# Minibinder mutants against the arsenic resistance regulator ArsR1

The target was the arsenic resistance transcriptional regulator ArsR1 from Rhodospirillales.

Target sequence: MIDADTLIQVLGDPTRLRALVLLTEEGTLCVCELTAALDVSQPKMSRHLAAMRALDVVEDWRVANRVFYRLNPGLPVWARRVINHLSDSVIAGHEFKQIGERLKDMPNRPQQRADFNSAEGDRKVGDPVSPEHA

Starting binder: GADELERALAELERELREHGPRMSVEELEEMGRRAERLLEAIQRDPEAFARLGVRAQEFDVAWRREWREALERAAQ

The predicted pose of the binder on its target:
Amino acid sequence: MIDADTLIQVLGDPTRLRALVLLTEEGTLCVCELTAALDVSQPKMSRHLAAMRALDVVEDWRVANRVFYRLNPGLPVWARRVINHLSDSVIAGHEFKQIGERLKDMPNRPQQRADFNSAEGDRKVGDPVSPEHA
Amino acid sequence: GADELERALAELERELREHGPRMSVEELEEMGRRAERLLEAIQRDPEAFARLGVRAQEFDVAWRREWREALERAAQ
Repeated sequence: MIDADTLIQVLGDPTRLRALVLLTEEGTLCVCELTAALDVSQPKMSRHLAAMRALDVVEDWRVANRVFYRLNPGLPVWARRVINHLSDSVIAGHEFKQIGERLKDMPNRPQQRADFNSAEGDRKVGDPVSPEHA
Repeated sequence: GADELERALAELERELREHGPRMSVEELEEMGRRAERLLEAIQRDPEAFARLGVRAQEFDVAWRREWREALERAAQ
């Protein structure tokens, strides 16, 4: 479970902060989308994502030839609140408008991003009960 | 159990989809508090978390978008 000192260290890097804000706003993004939006090299973005995954802040999965990321659904509510409040401040800024425009204007954005390797994507145990009327 | 938690999440999802664009900021904030309590319950139950954790996070993303839109409506 992440503690406050660790979360603060993660959030203290400008690239990681903005990556987490984008994930809060978009839900899921691939590495290509994050690199395009943040205007950083893919090796730099991948290193930040790997660091955050090792700390259980984000999780990843593959769809076709792409790796997707989201905030870890297991983050405690207090940590999600911290990230959400910071997101509100960041999205109000001029820089984030530019970030959003780069993402919007990105060519070849992936259409399919469903996580079929999670319990939900693998026909989780106890799929929602079929209507009894069948 | 996990089935009860799934039904609660499905109800929140339906409420947001059907009523979200017309909800006030106050109504959405109350929904957000309900969703937070639900997420905590899901996280404490391993079966529920495996089944619903991602879906609950997707709800949070959708809720935040509606909440921001309600703030914008209130500012007009």

All structures and binding outcomes here were predicted by computation, not measured.

## Binder helices 2 and 3 along the target's Leu71–Arg81 stretch

The first mutant, Glu36Gln with Gln57Ile, came out far behind the starting design, the initial reference, in the prediction. It could not be placed reliably on the target. In binder helix 2, Glu36 had rested against target Val77 and formed a salt bridge with Arg81. In helix 3, Gln57 had hydrogen-bonded to the target's Leu71 backbone and to Arg80. Glutamine lacks the charge for that bridge and an isoleucine side chain cannot hydrogen-bond, so either loss may have mattered.

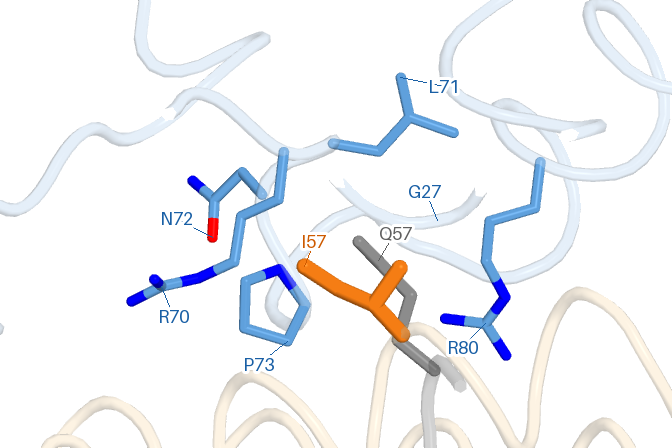
Gln57Ile near target Leu71, Pro73 and Arg80, with the old side chain gray, the new one orange and target residues blue. Dashes in these pictures mark polar contacts in a single prediction; only those that persist from model to model count as bonds in the text.

With Glu6Asp, Glu36Tyr, Gly53Asp and Arg55Asn, the modelled interface deteriorated sharply, and no dependable pose emerged. Binder positions 6 and 55 had made no lasting contact. Likelier causes were the removal of the charge facing target Arg81 and the arrival of an aspartate where Gly53 had grazed the target's nonpolar Pro73.

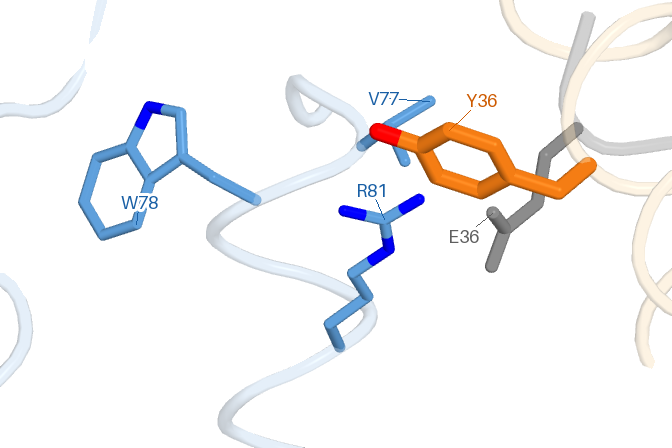
Glu36Tyr, overlaid on the reference pose, with target Val77, Trp78 and Arg81.

Glu6Asn, Glu40Trp, Arg51Tyr and Gln57Asp also fell far behind in the prediction, leaving the binding mode uncertain. Binder Glu40 had lain against target Val77, where tryptophan may have been too bulky. Aspartate at 57 could in principle pair with target Arg80, but it is shorter than glutamine and has no amide to donate a hydrogen bond.

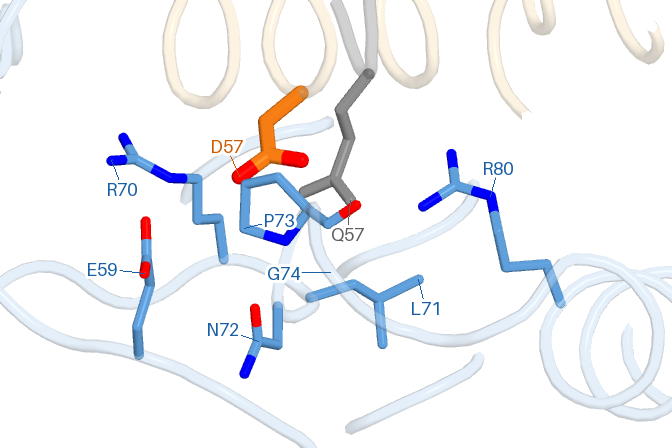
Gln57Asp, overlaid on the reference pose, with target Arg70, Leu71, Pro73 and Arg80.

Combining Phe49Tyr, Ala50Val, Gln57Arg and Val61Ala made the modelled interface much worse, with no convincing placement. In helix 3, Phe49 had covered target Pro73 and Gly74, and Val61 had sat against target Gly27. Besides altering these nonpolar contacts, the mutant brought a positive charge close to the target's Arg70 and Arg80, which may have repelled it.

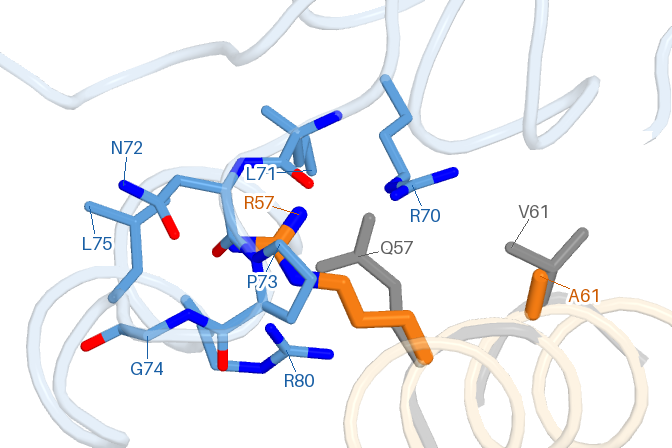
Gln57Arg and Val61Ala, overlaid on the reference pose, with target Arg70, Leu71, Pro73 and Arg80.

The prediction put Pro21Ala, Phe49Tyr, Gln57Asn and Glu69Arg far behind as well, without settling on a pose. Binder positions 21 and 69 had no regular target partner. Asparagine kept the amide at 57 but is one carbon shorter, perhaps too short to span the target's Leu71 backbone and Arg80. The hydroxyl added at 49 was another suspect.

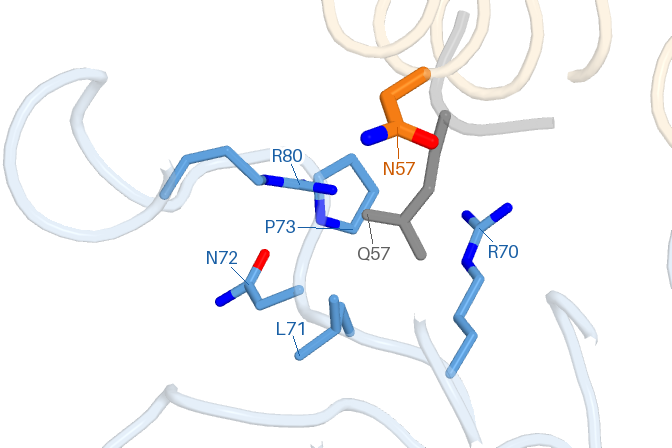
Gln57Asn with target Arg70, Leu71, Pro73 and Arg80.

Glu36Trp together with Gly53Trp caused a large deterioration of the modelled interface. No trustworthy complex was available to inspect, but one tryptophan removed the partner of target Arg81, and the other may have crowded target Pro73, which even glycine had brushed.

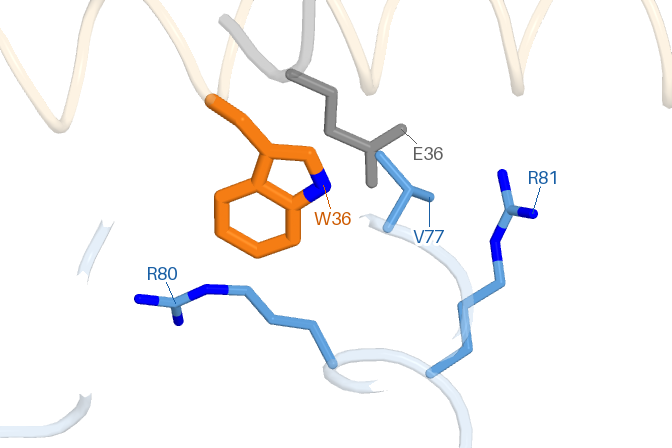
Glu36Trp with target Val77, Arg80 and Arg81.

A mutant carrying Glu36Trp, Gln43Trp, Val54His and Gln57Leu finished far behind in the prediction, again lacking a reliable pose. Gln43, in binder helix 2, had hydrogen-bonded to the backbone of target Pro73 and Leu75, while Val54 had leaned on target Arg70. Exposed loop backbone suits a flexible amide, and replacing both glutamines along with Glu36 probably removed too much polar anchoring.

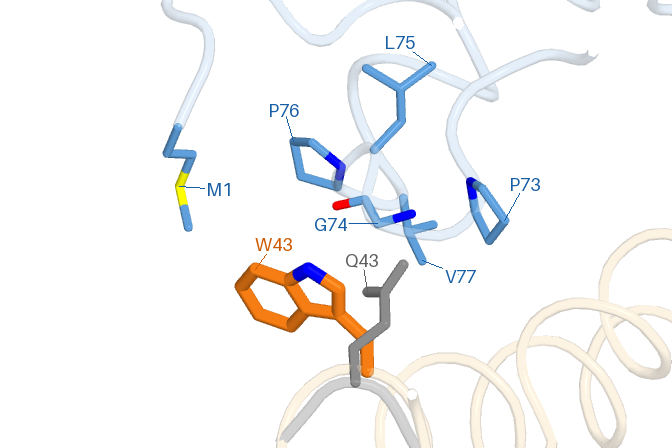
Gln43Trp, overlaid on the reference pose, with target Pro73, Gly74, Leu75 and Val77.

## Leu39 and the margins of the interface

Leu39Tyr alone left the modelled interface about level with the reference and was not kept. Like leucine, the tyrosine in helix 2 lay against target Arg80, and it added a hydrogen bond to the target's Pro73 backbone. Binder Gln57 meanwhile lost its hydrogen bond to Arg80, so gain and loss may have cancelled.

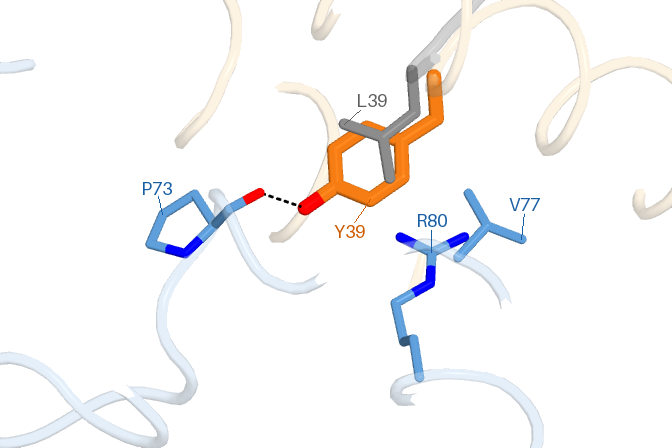
Leu39Tyr with target Pro73, Val77 and Arg80.

Arg65Lys with Glu72Ala came out ahead in the prediction and became the reference. Both sites were in binder helix 3. Lys65 just reached target Glu25, a suitably opposite charge, whereas arginine had held no lasting contact. Position 72 stayed clear of the target, though alanine generally favors helices. These small differences did not clearly explain the gain.

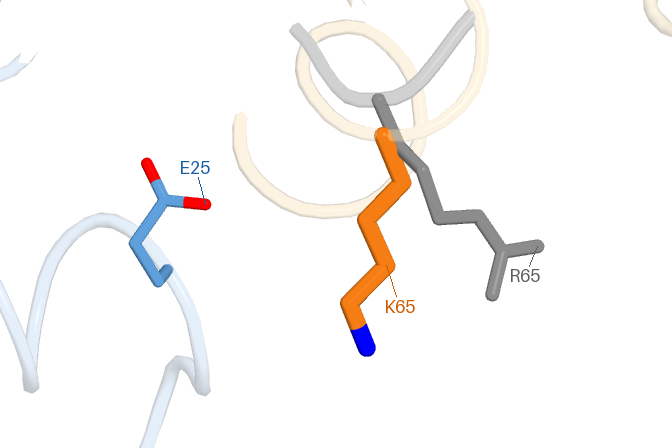
Arg65Lys with target Glu25.

Glu58Asp made no appreciable difference in the prediction and was set aside. The shorter side chain gave up a glancing contact between helix 3 and target Asn117, which apparently contributed little.

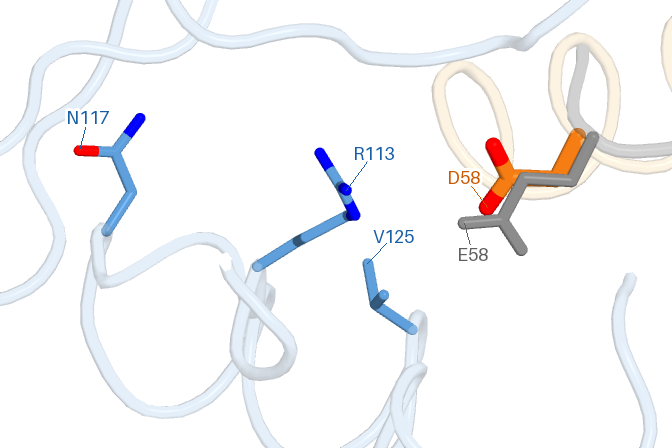
Glu58Asp with target Arg113, Asn117 and Val125.

When Leu5Asp, Gly53Ala, Glu58Asp and Leu71Lys were made together, the modelled interface improved, and all were carried into a new reference. Binder Ala53 grazed target Pro73 as glycine had, while binder positions 5, 58 and 71 had no persistent target contact. Alanine may have steadied helix 3 without crowding the target loop, but no single mutation could be credited, and Glu58Asp alone had been neutral.

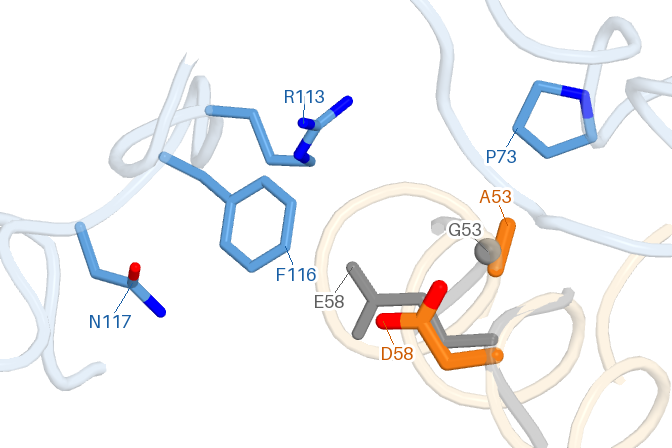
Glu58Asp and Gly53Ala with target Pro73, Arg113, Phe116 and Asn117.

## Binder side chains around the target's Arg70–Arg80 stretch

Val54Leu came out behind in the prediction. The leucine retained valine's contact with target Arg70 and also reached Pro73, but binder Gln57, a helical turn away, lost its hydrogen bond to target Arg80. The extra bulk may have disturbed that neighbor more than the added packing repaid.

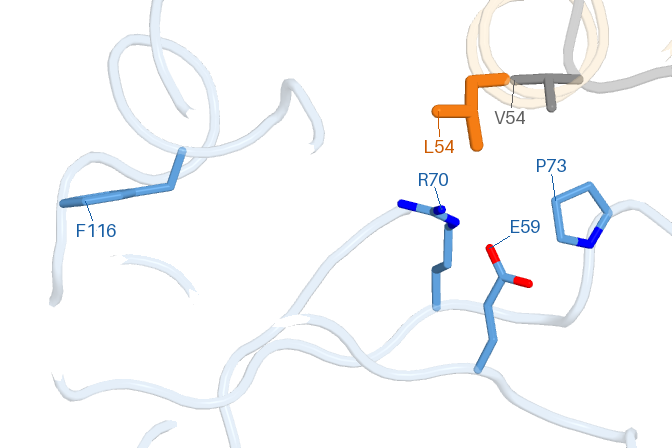
Val54Leu with target Glu59, Arg70, Pro73 and Phe116.

With Asp60Leu, the modelled interface improved greatly, and this mutant took over as the reference. Neither residue at this helix 3 position touched the target consistently. Elsewhere, binder Gln43 gained contact with target Gly74, Gln57 drew away from target Pro73, and Arg68 lost a salt bridge to target Asp88. The contacts did not account for so large a gain. Leucine is a better helix former than aspartate and may have acted through the binder's fold.

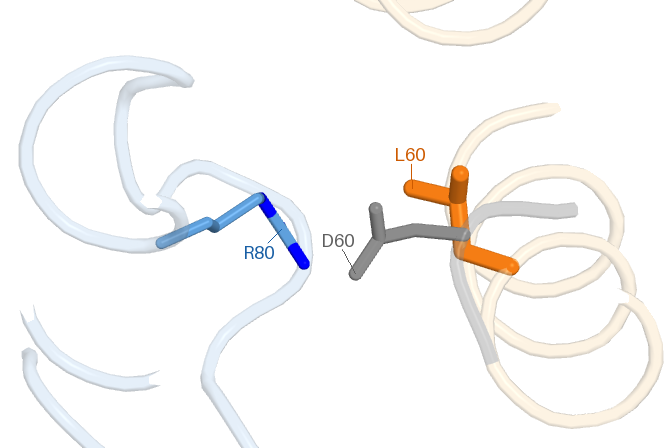
Asp60Leu with target Arg80.

The pair Glu40Met and Phe49Met fell behind in the prediction. Binder Met40 still met target Val77, but Met49 touched only Pro73, where phenylalanine had also covered Gly74. A flat ring may suit that loop better than a flexible chain, although the charge removed at 40 could also have mattered. A contact gained between binder Arg68 and target Ile91 did not compensate.

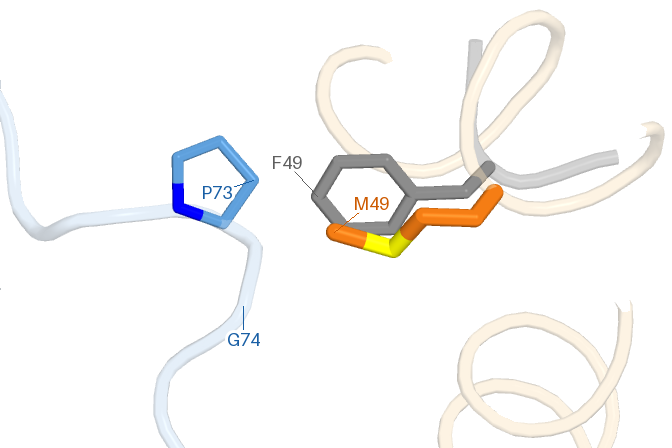
Phe49Met with target Pro73 and Gly74.

## Helix 3 and the target's Glu25 and Asp88 patch

The modelled interface deteriorated with Ala50Val, Val54Trp, Arg64Lys and Trp67Tyr. Binder Arg64 had formed salt bridges to both target Glu25 and Asp88. Lysine kept the Glu25 bridge and hydrogen-bonded to target Thr24, Asn84 and Ser87, but neither it nor Tyr67 retained contact with Asp88, which binder Arg68 picked up as the pose shifted. Trp54 met target Trp61 and Arg70 but lost valine's contacts with Pro73 and Glu120. Arginine's broad charged group may be better at linking separate acids, though its part was not isolated.

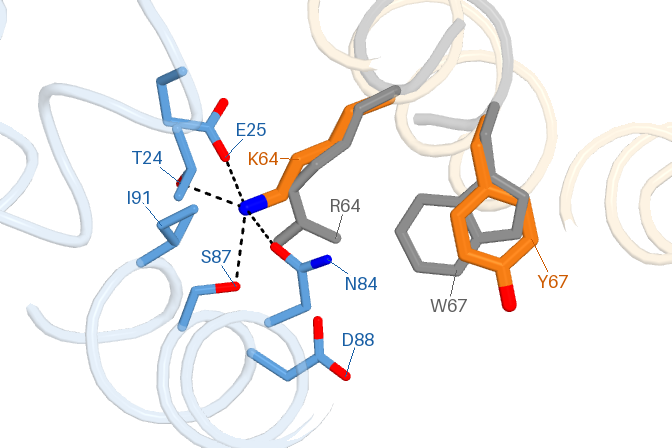
Arg64Lys and Trp67Tyr with target Thr24, Glu25, Asn84, Ser87 and Asp88.

Gly1Val, Val61Ala, Arg64Met and the reversion Lys65Arg landed far behind in the prediction, and the binder had no well-defined position. Methionine at 64 could not form salt bridges with target Glu25 or Asp88, and alanine at 61 offered less surface to target Gly27. The missing charge was a plausible cause.

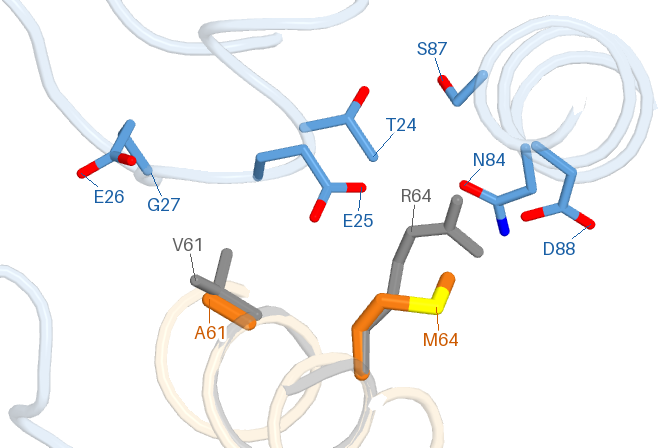
Arg64Met and Val61Ala, overlaid on the reference pose, with target Thr24, Glu25, Gly27, Asn84 and Asp88.

Arg55Tyr plus Arg68Leu worsened the modelled interface considerably. Both new binder side chains found partners, Tyr55 at target Asn117 and Leu68 at target Ile91. However, the salt bridge from position 68 to target Glu25 disappeared, the pose moved, and binder Gln43 and Arg64 slipped off target Gly74 and Asn84, respectively. The added packing seemed a poor substitute for charge pairing.

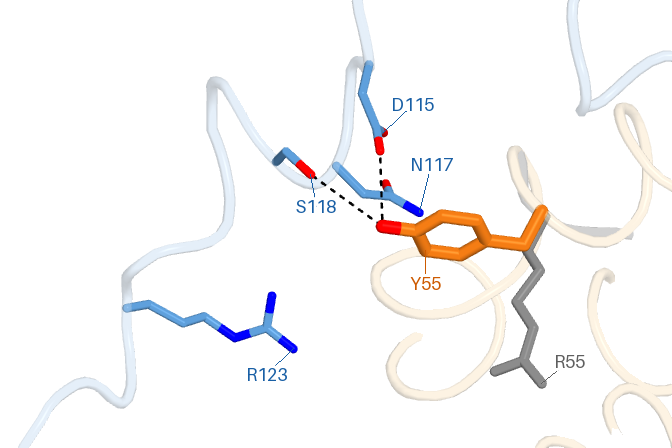
Arg55Tyr with target Asp115, Asn117, Ser118 and Arg123.

## Contacts at the target's Val77, Arg80 and Arg81

Glu36Ile and Glu66Met together came out far behind in the prediction. Binder position 66 made no steady contact before or after. Ile36 preserved the packing against target Val77 but could not bridge to Arg81, and the binder shifted, with Gln43 again leaving target Gly74. As with the earlier neutral replacements at 36, this suggested that the charge mattered.

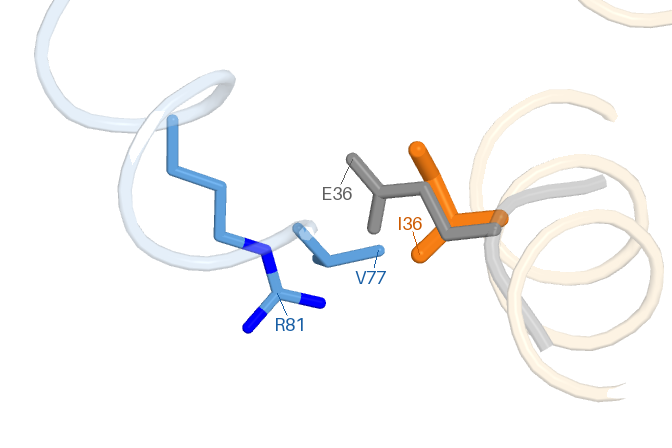
Glu36Ile with target Val77 and Arg81.

For Gln57Ser with Lys65Arg, the modelled interface deteriorated steeply. Binder Ser57 still hydrogen-bonded to target Arg80 and touched Pro73, but lost both the packing and the backbone hydrogen bond at target Leu71. Arg65 skimmed target Glu25 as lysine had. In the altered pose, binder Asp58 paired with target Arg70 and Leu60 met Arg80, displacing or replacing contacts that Val54 and Leu39 had made there. Serine was probably too short to hold the target's Leu71, though the reversion may have contributed.

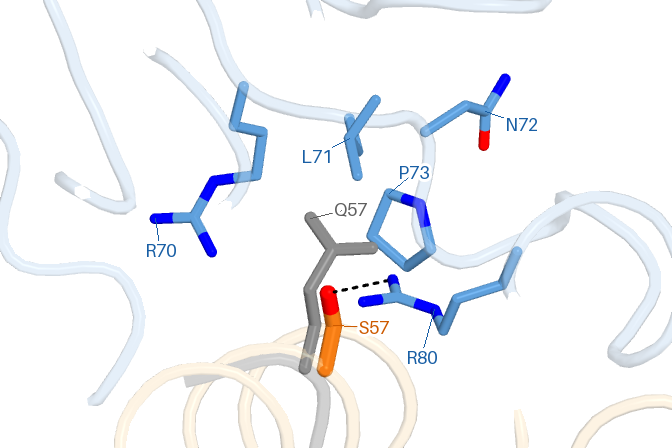
Gln57Ser with target Arg70, Leu71, Pro73 and Arg80.

## The overall interface

The best design was the reference established by Asp60Leu, which also carried Leu5Asp, Gly53Ala, Glu58Asp, Arg65Lys, Leu71Lys and Glu72Ala. It came out far ahead of the starting binder in the prediction, with a confidently modelled interface.

Final binder: GADEDERALAELERELREHGPRMSVEELEEMGRRAERLLEAIQRDPEAFARLAVRAQDFLVAWRKEWREAKARAAQ

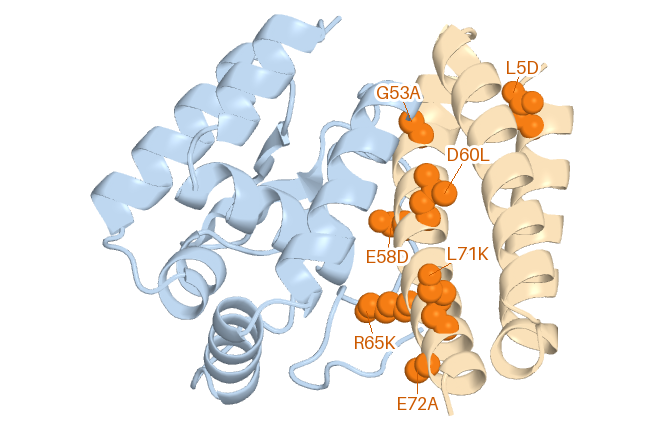
The final complex, with the target pale blue, the binder pale orange and side chains that differ from the start as orange spheres.

The predictions favored keeping the original polar contacts: an acid at binder position 36 for target Arg81, glutamines at 43 and 57 for the backbone of the target's Leu71–Leu75 loop, and arginines at 64 and 68 for the acidic patch of target Glu25 and Asp88. Every mutant that altered one of these fell behind, although each carried other mutations too.

Between those anchors, the favored binder packed Phe49 on target Pro73 and Gly74, a compact Val54 on Arg70, Val61 on Gly27, Trp67 on Asp88 and Glu40 on Val77. Leucine and tyrosine served about equally at binder position 39, against target Arg80.

The predicted gains came from positions with little or no target contact, most clearly leucine in place of aspartate at 60. The predictions argued against added bulk at binder positions 53 and 54, against shortening Gln57 or removing its amide, and against trading salt bridges for nonpolar contacts.